Sequence edits to a minibinder against a clostridial bS18 acetyltransferase

The target was the [ribosomal protein bS18]-alanine N-acetyltransferase from Clostridia, possibly a single domain of it, and the binder was a 70-residue minibinder.

Target sequence: MPDVQIRALTEADVPAVHEIERLCFPMPWSEASILHDLTENPAARWLTLLEDGRLAAYAGMWLIIDEAHVTNVAVHPDFRRRGYGERILRALMDLARDTCMGLITLEVRRSNEAAQALYHKAGFLDVGYRKRYYEDNKEDALIMYCQL

Starting binder sequence: MIRYSLFIDGKLKLSQVTEEESFSRALRAFLNVYRRYRKGRVAEDDEISVTLERRGREATLPILRENERI

In silico complex, binder last:
């Protein structure tokens, strides 16, 4: 029933993306950093998912030669449990594939079991850890990757 | 082997070859070095970038202060 659209993120979306950043992450990117990555980083690709015109989720990545590196995946808390995390992630993976990336990789907190389950469902595999990666609590990162 | 090179305002400041086999791992290695390097050396409005290179192929990424974690 709801109208769901996935499209490239625009400058007009940045304030809503920043609001979701603050709701979802202990160390959110600033609004200025998001805008700079969108407008000044030729490697960056950002997608957003809208439900009835409201920004419900977004995902970003950097295209690094032949590897995509996911920078952010987030779902607005009010829009969770609607499959939007999986939908935006798969759209990002399709974009990486369409731009000839051979793999896609990411970091996730070892304590973030929900995100890990999402990535496993999408075909990511655990490939390593980064000690003390997250500055706020010195939590290790789980490194995951998916062949494209 | 992947080389990363840090530029501030277009000037090369450091360059190292890593043992890392992937660009994402090399980026992570760079960010660890950069966190220590930036202390007292980087102003708020400096233009900061990193170049990752293997066998003549390269990618350049702008680095904001907040992006150092990635």
């Amino acid at each position: 029933m709801p109208d769901v659209q996935i499209r490239a993120l625009t400058e007009a979306d940045v304030p809503a993306v920043h609001e979701i950043e603050r709701l979802c992450f202990p160390m959110p990117w600033s609004e200025a950093s998001i805008l700079h990555d969108l407008t000044e980083n030729p490697a960056a690709r950002w997608l957003t998912l809208l439900e009835d015109g409201r920004l419900a989720a977004y995902a970003g990545m950097w295209l690094i030669i032949d590897e995509a590196h996911v920078t952010n995946v987030a779902v607005h808390p009010d829009f969770r449990r609607r499959g939007y995390g999986e939908r935006i992630l798969r759209a990002l993976m399709d974009l990486a594939r369409d731009t000839c990336m051979g793999l896609i990789t990411l970091e996730v907190r070892r304590s973030n079991e929900a995100a890990q389950a999402l990535y496993h469902k999408a075909g990511f595999l655990d490939v390593g850890y980064r000690k003390r990666y997250y500055e706020d609590n010195k939590e290790d990162a789980l490194i995951m990757y998916c062949q494209l | 082997m992947i080389r990363y090179s840090l530029f501030i305002d277009g000037k090369l400041k450091l360059s190292q070859v890593t043992e890392e086999e992937s660009f994402s791992r090399a980026l992570r290695a760079f960010l660890n070095v950069y966190r220590r390097y930036r202390k007292g050396r980087v102003a708020e409005d400096d233009e900061i970038s990193v170049t990752l290179e293997r066998r003549g192929r390269e990618a350049t990424l702008p680095i904001l202060r907040e992006n150092e974690r990635i």

The target site comprised a strand surface bearing W62, I64, E67, H69, T105, E107 and R130, bordered by a helix carrying S33 and H36 and by loops around M27 and Y133. No binder described here was made or assayed, and all structures and binding effects were computed. Each candidate was compared with the working design, the best up to that point. This was initially the starting binder, which could not be placed reliably on the target.

1. With S22Y+A59E+E66S installed, the binder was predicted to be inferior. The edits enlarged one loop residue, put a charge on the fourth strand and removed a charge from another loop. Neither sequence had a dependable binding mode, so contacts could not explain the difference. The starting binder remained the working design.

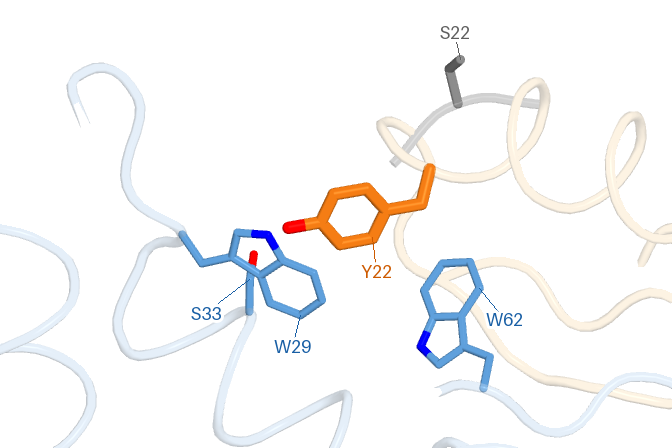
S22Y near target W29, S33 and W62, with the old binder laid onto the new pose; in close-ups the old side chain is gray, the new one orange and target residues blue. Here and below, any dashes link polar atoms that lie close in one sampled model; a bond that most other predictions lack is treated as absent in the text.

2. The L31F mutant looked like an improvement in predicted binding and became the working design. The binder now settled into a defined position, with F31 on its first helix resting against target W62. The larger, aromatic side chain plausibly offered the tryptophan a better nonpolar partner than leucine had.

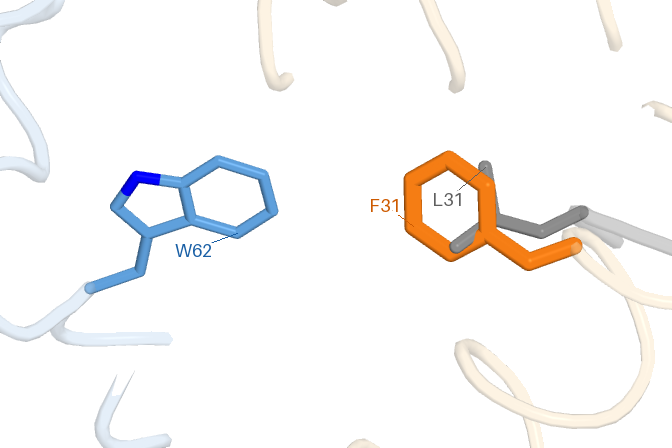
L31F beside target W62.

3. For L61I+R69K+I70L, the predicted effect was reduced binding, and the edits were dropped. In a binder loop, R69 had formed a salt bridge with target E21, lain against F25 and W29, and hydrogen-bonded to W29 and T71; lysine only grazed T71. Binder residue 70 left target W62 and H69, and strand residue 61 lost target I64. Although binder E66 gained a hydrogen bond to target S33, these conservative edits together appeared to loosen the fit.

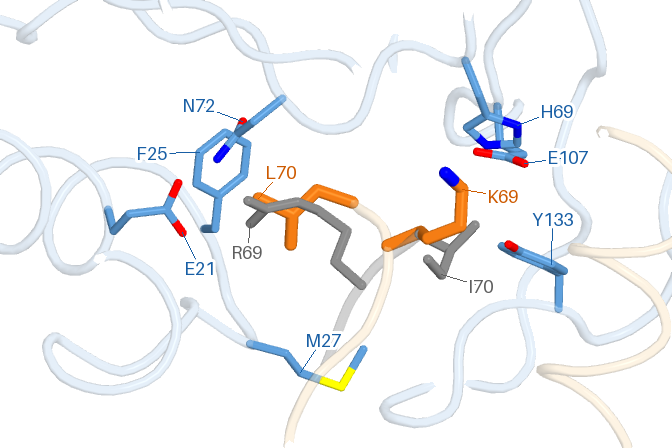
R69K and I70L near target E21, F25, H69 and Y133.

4. With A29W+E68N+R69I, the binder was expected to be far inferior, and it was set aside. It no longer had a reliable placement. Binder A29 had been a small helix residue just reaching target R130, E68 had lain against target M27, and R69 had supplied the salt bridge to target E21. Added bulk in the helix or lost charge in the loop could have been responsible.

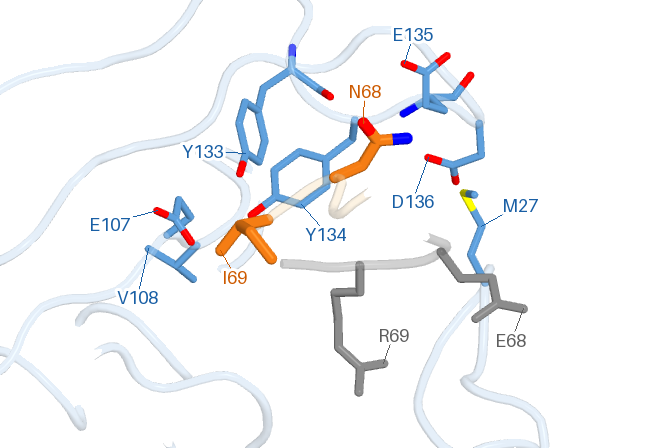
R69I and E68N near target M27, E107 and Y133, with the variant laid onto the earlier design's pose.

5. The F23Y mutant appeared to be a step forward in the model and was retained. Like phenylalanine, this helix tyrosine lay across target I64, I65 and E67, with a backbone hydrogen bond to E67. Its hydroxyl had no evident partner. Further along the helix, the binder's R28 backbone and N32 gained hydrogen bonds to target R130, although the two arginines' positive charges also came close. The benefit may have reflected a slight reseating of the helix.

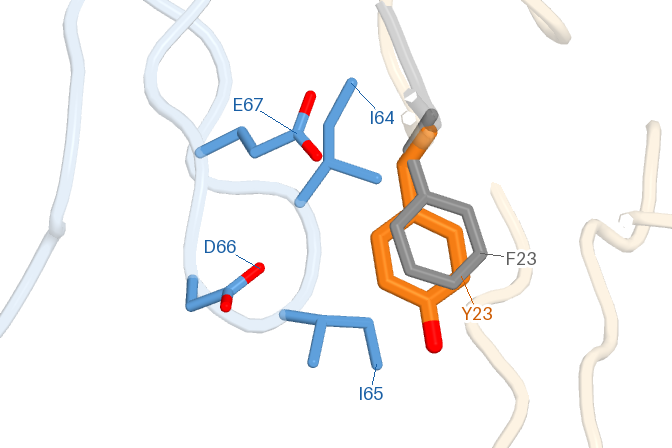
F23Y beside target I64, I65, D66 and E67.

6. The prediction for R28A+N32M+R35S+R69V was weaker binding, so the working design stood. Binder R28 had reached across target E107, R130 and I143, forming a salt bridge to E107 and a hydrogen bond to T105; alanine met only R130 and Y133. M32 traded a hydrogen bond to target R130 for nonpolar contact, S35 reduced the salt bridge with target E135 to a hydrogen bond, and V69 disengaged. New links from binder E20 and R25 to target R130 apparently did not compensate.

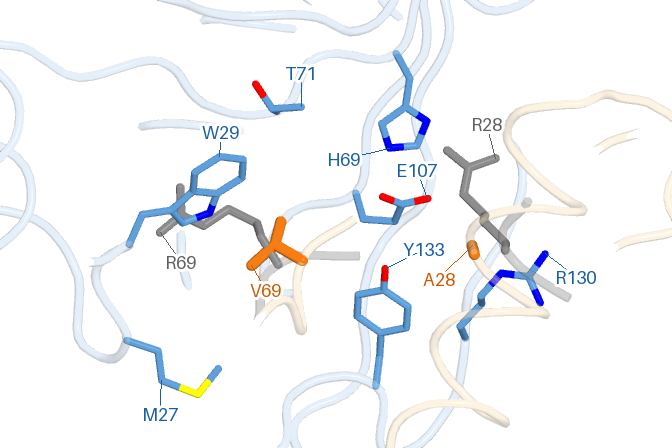
R28A and R69V near target W29, H69, E107, R130 and Y133.

7. With L64Q in place, the binder was predicted to be superior, and the edit was carried forward. This loop residue kept its contact with target S33 and H36 and added a hydrogen bond to H36. A polar side chain seemed better suited than leucine to this polar face of the target helix.

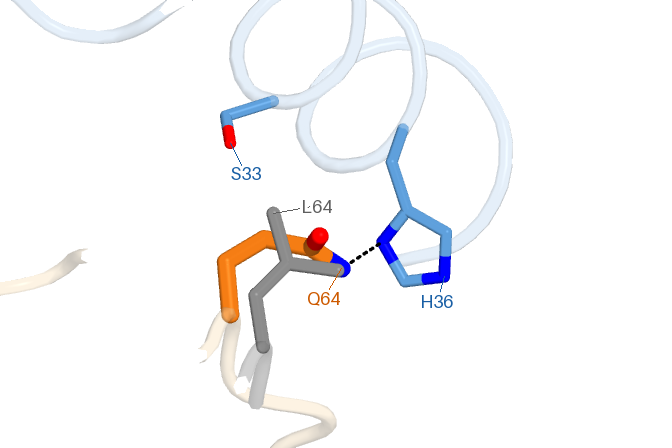
L64Q beside target S33 and H36.

8. The Q64R mutant looked essentially neutral for predicted binding, and glutamine stayed. Arginine still lay against target S33 but lost H36, including the hydrogen bond. That bond was therefore probably dispensable, and the position seemed to accept either long polar side chain.

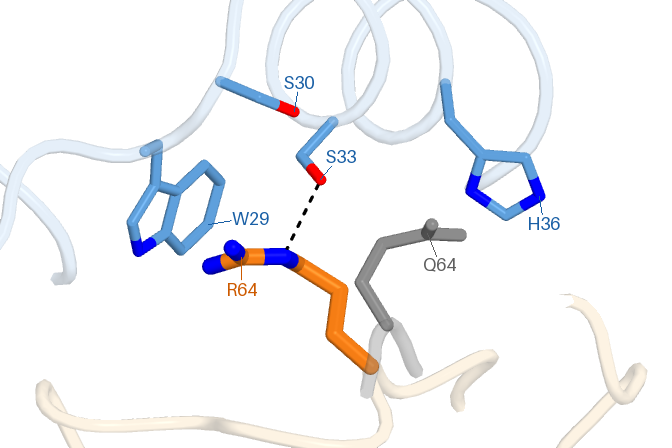
Q64R near target W29, S30, S33 and H36.

9. For Y23W+N32H+R35Y+R69V, the computed result was diminished binding, and none was kept. W23 reproduced the tyrosine's contacts, while H32 moved from target R130 to the K131 backbone and Y133. Y35 still touched target Y133 and E135 but lacked the arginine's hydrogen bonds and salt bridge. V69 shifted to target W62, H69 and E107, giving up the bridge to E21. The lost polar interactions may have outweighed new salt bridges from binder E20 and R36.

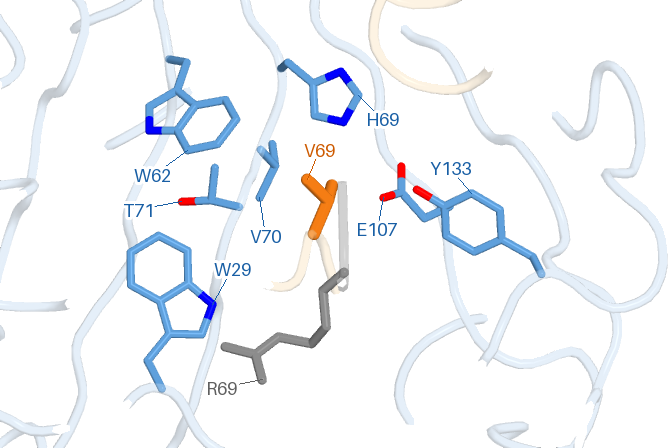
R69V near target W29, W62, H69 and E107.

10. With S22E+F31Y+R35K, the binder was modelled as much poorer and was discarded. No trustworthy binding mode remained. The edits had placed an acid where serine skirted target E67, added a hydroxyl to the ring against target W62, and replaced the arginine holding target Y133 and E135. Charge repulsion, an unpartnered hydroxyl and lost hydrogen bonds were all possible causes.

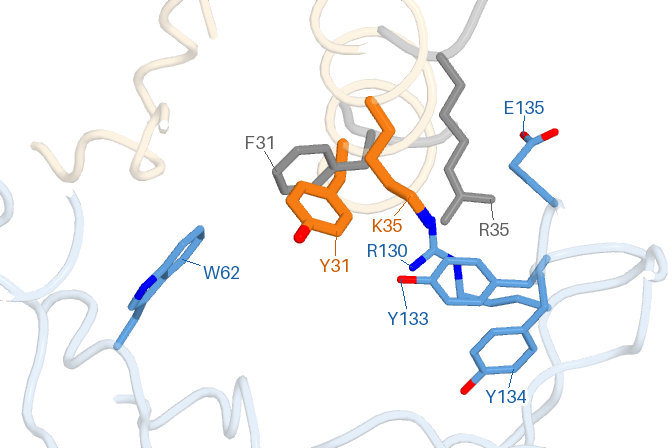
R35K and F31Y near target W62, Y133 and E135, with the variant laid onto the earlier design's pose.

11. The R25P mutant looked like a large step backward in predicted binding and was rejected. Binder R25 had only brushed target V127, and the proline even gained a backbone hydrogen bond to R130. However, binder N32, R35 and Q64 lost hydrogen bonds to target R130, the Y133 backbone and H36, respectively. Proline lacks the amide hydrogen used in helical bonding, so it probably distorted the helix that presented much of the interface.

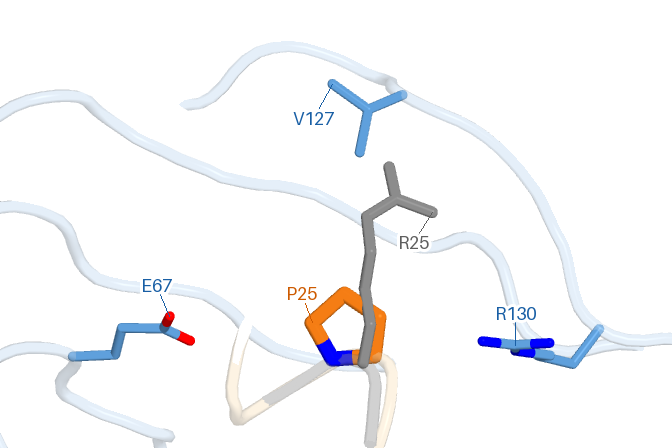
R25P near target E67, V127 and R130.

12. For S24A+R35K+E47N, the prediction was sharply reduced binding, and the working design was unchanged. Binder S24 had hydrogen-bonded to target E67 through both backbone and side chain, whereas alanine made only glancing contacts. K35 scarcely reached target E135 and lost Y133, while loop residue 47 stayed off the interface. Despite new hydrogen bonds from binder E66 to target S30 and S33, the helix seemed to have lost its polar anchors.

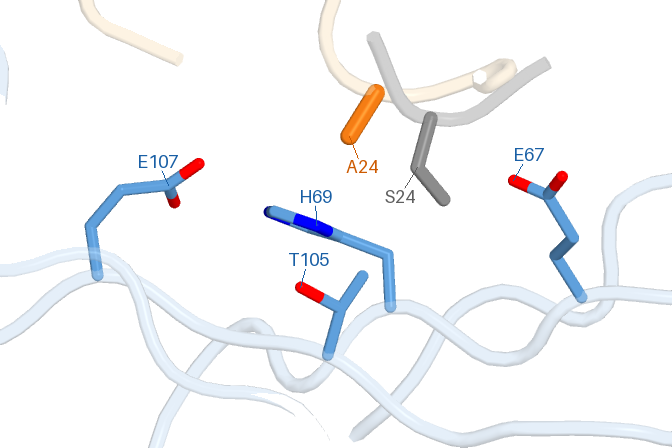
S24A near target E67, H69, T105 and E107.

13. With E66L installed, the binder was expected to be inferior, so glutamate was retained. The loop glutamate had held no lasting contact in the working design, while leucine lay against target W29 and W62. Elsewhere, binder Q64 left target S33 and N32 lost its bond to target R130, although binder E20, S24 and R25 gained polar contacts. The binder appeared to have shifted, but these mixed changes did not clearly explain the decline.

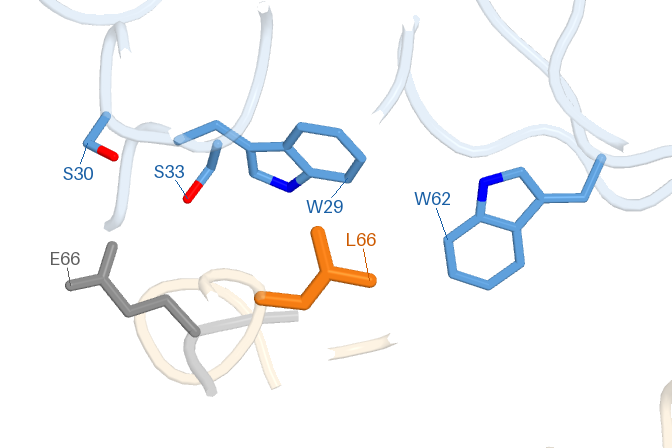
E66L near target W29, S30, S33 and W62.

14. The L52G+A59S+N67D mutant appeared far weaker in the model and was abandoned. Its position on the target became uncertain. On the binder's strands, L52 had lightly touched target I64 and A59 had rested on I65, while loop residue N67 had skimmed target W29 and W62. Glycine may have destabilized the sheet, and serine and aspartate may have suited these nonpolar neighbours poorly.

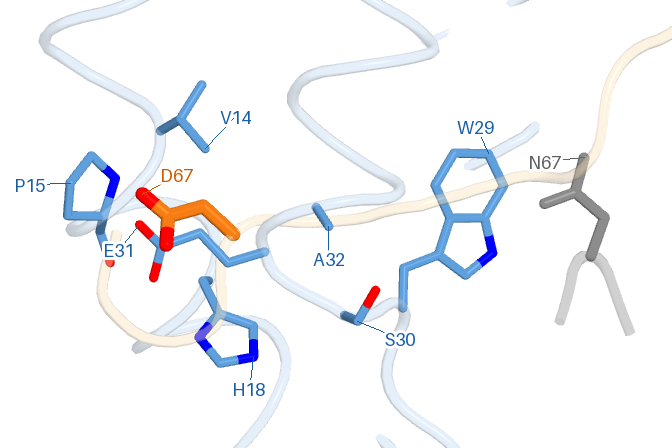
N67D near target H18, W29, S30 and E31, with the variant laid onto the earlier design's pose.

15. For F31I+N32E+Q64R+E68F, the predicted effect was enhanced binding, and this candidate became the working design. Binder residue 31 moved from target W62 to Y133, while loop residue F68 took up contact with W62, where its glutamate predecessor had only grazed M27 and Y133. E32 turned the hydrogen bond with target R130 into a salt bridge. R64 lay against target S33 and H36 without a hydrogen bond. Since Q64R alone had been neutral, the gain more likely arose among the other edits, which could not be separated.

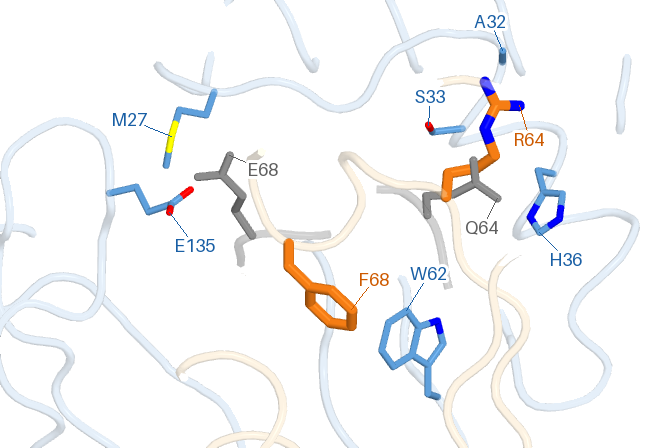
Q64R and E68F near target M27, S33, H36 and W62.

16. With S24D+A29E+L61Y, the binder was predicted to be markedly inferior and was not pursued. It could no longer be positioned with confidence. Binder S24 had hydrogen-bonded to target E67 and H69, so aspartate would have brought like charges together. Tyrosine may have crowded the space where L61 met target W62 and I64, and E29 added charge near target R130. The individual contributions were unresolved.

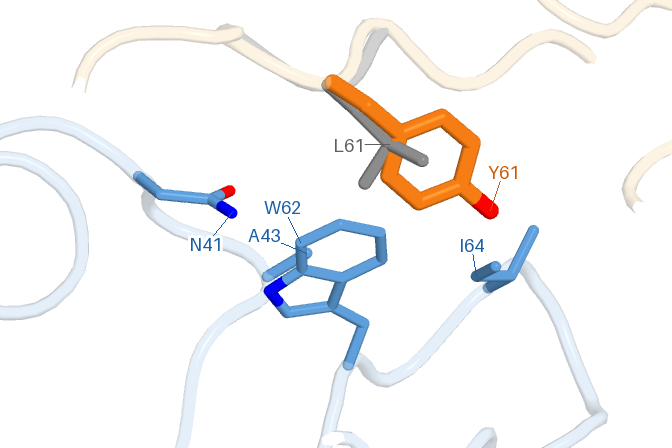
L61Y near target N41, W62 and I64, with the variant laid onto the earlier design's pose.

17. The E20D+L52F+E66P mutant looked like a step backward computationally and was dropped. In the working design, binder E66 now hydrogen-bonded to target S30 and S33; proline made no stable contact. The shorter D20 lost a marginal contact with target R130, F52 met target I64 less closely than leucine had, and binder I31 left target Y133. These scattered losses plausibly added up.

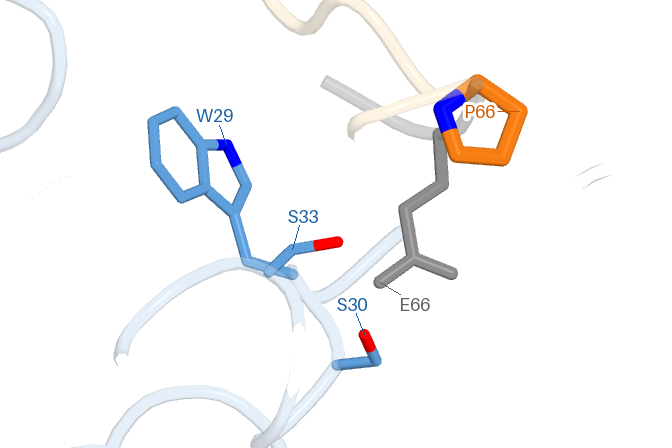
E66P near target W29, S30 and S33.

18. For S22T+R28M+L61I, the prediction was stronger binding, and the edits were adopted. M28 covered the same target residues as arginine (H69, E107, R130 and I143) without the polar bonds to T105 and E107. T22 and I61 kept their predecessors' contacts. Binder S24 settled against target H69 and T105, and binder P62 against target H36, while binder E66 lost its hydrogen bonds. Length seemed more important than charge at position 28, though no edit could be credited alone.

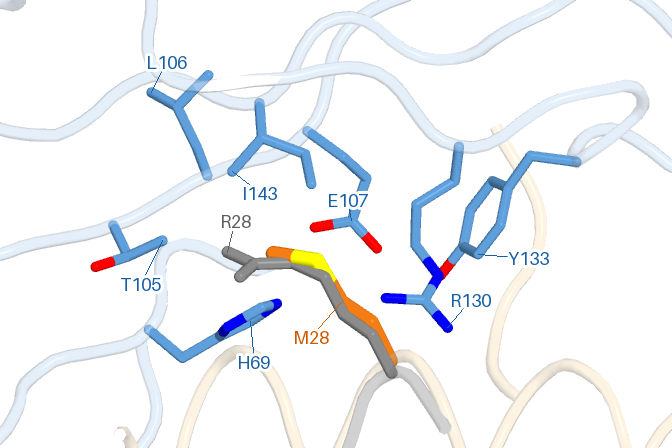
R28M near target H69, T105, E107, R130 and I143.

This last candidate was the best overall, with a confidently modelled interface and far better predicted binding than the starting binder. It differed from the start by S22T+F23Y+R28M+L31I+N32E+L61I+L64R+E68F.

Final binder sequence: MIRYSLFIDGKLKLSQVTEEETYSRALMAFIEVYRRYRKGRVAEDDEISVTLERRGREATIPIRRENFRI

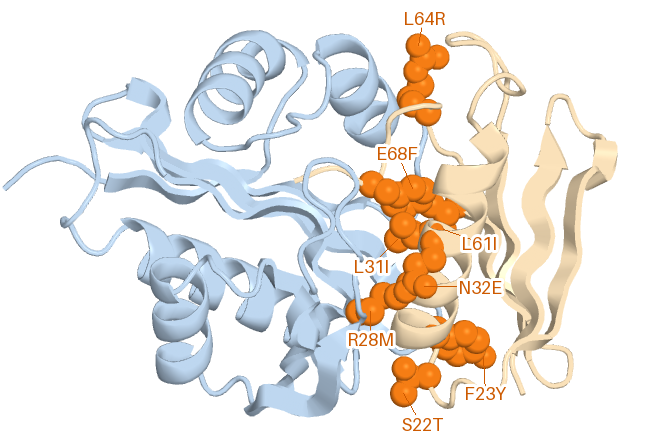
The final complex, with the target in pale blue, the binder in pale orange and side chains that differ from the start as orange spheres.

The predictions favored an intact first helix running along the target's strands. It carried tyrosine at binder position 23 over target I64 and I65, a small hydrogen-bonding serine at 24 for target E67 and H69, and a long, uncharged side chain at 28 across target H69, E107 and I143. Acids at binder positions 20 and 32 paired with target R130, I31 lay against target Y133, and arginines at 35 and 38 paired with target E135.

The predictions also favored nonpolar cover for target W62, I64 and I65, supplied by binder L27, L52, A59, I61 and F68, and a long polar residue at binder position 64 beside target S33 and H36. Proline at 25 was disfavored, as was leucine at 66 despite its added contact. Every candidate that replaced binder S24, A29, R35, A59 or R69 also fared worse, but always with other edits present, so the case for preserving them was suggestive only, particularly for R69, whose target partners varied between models.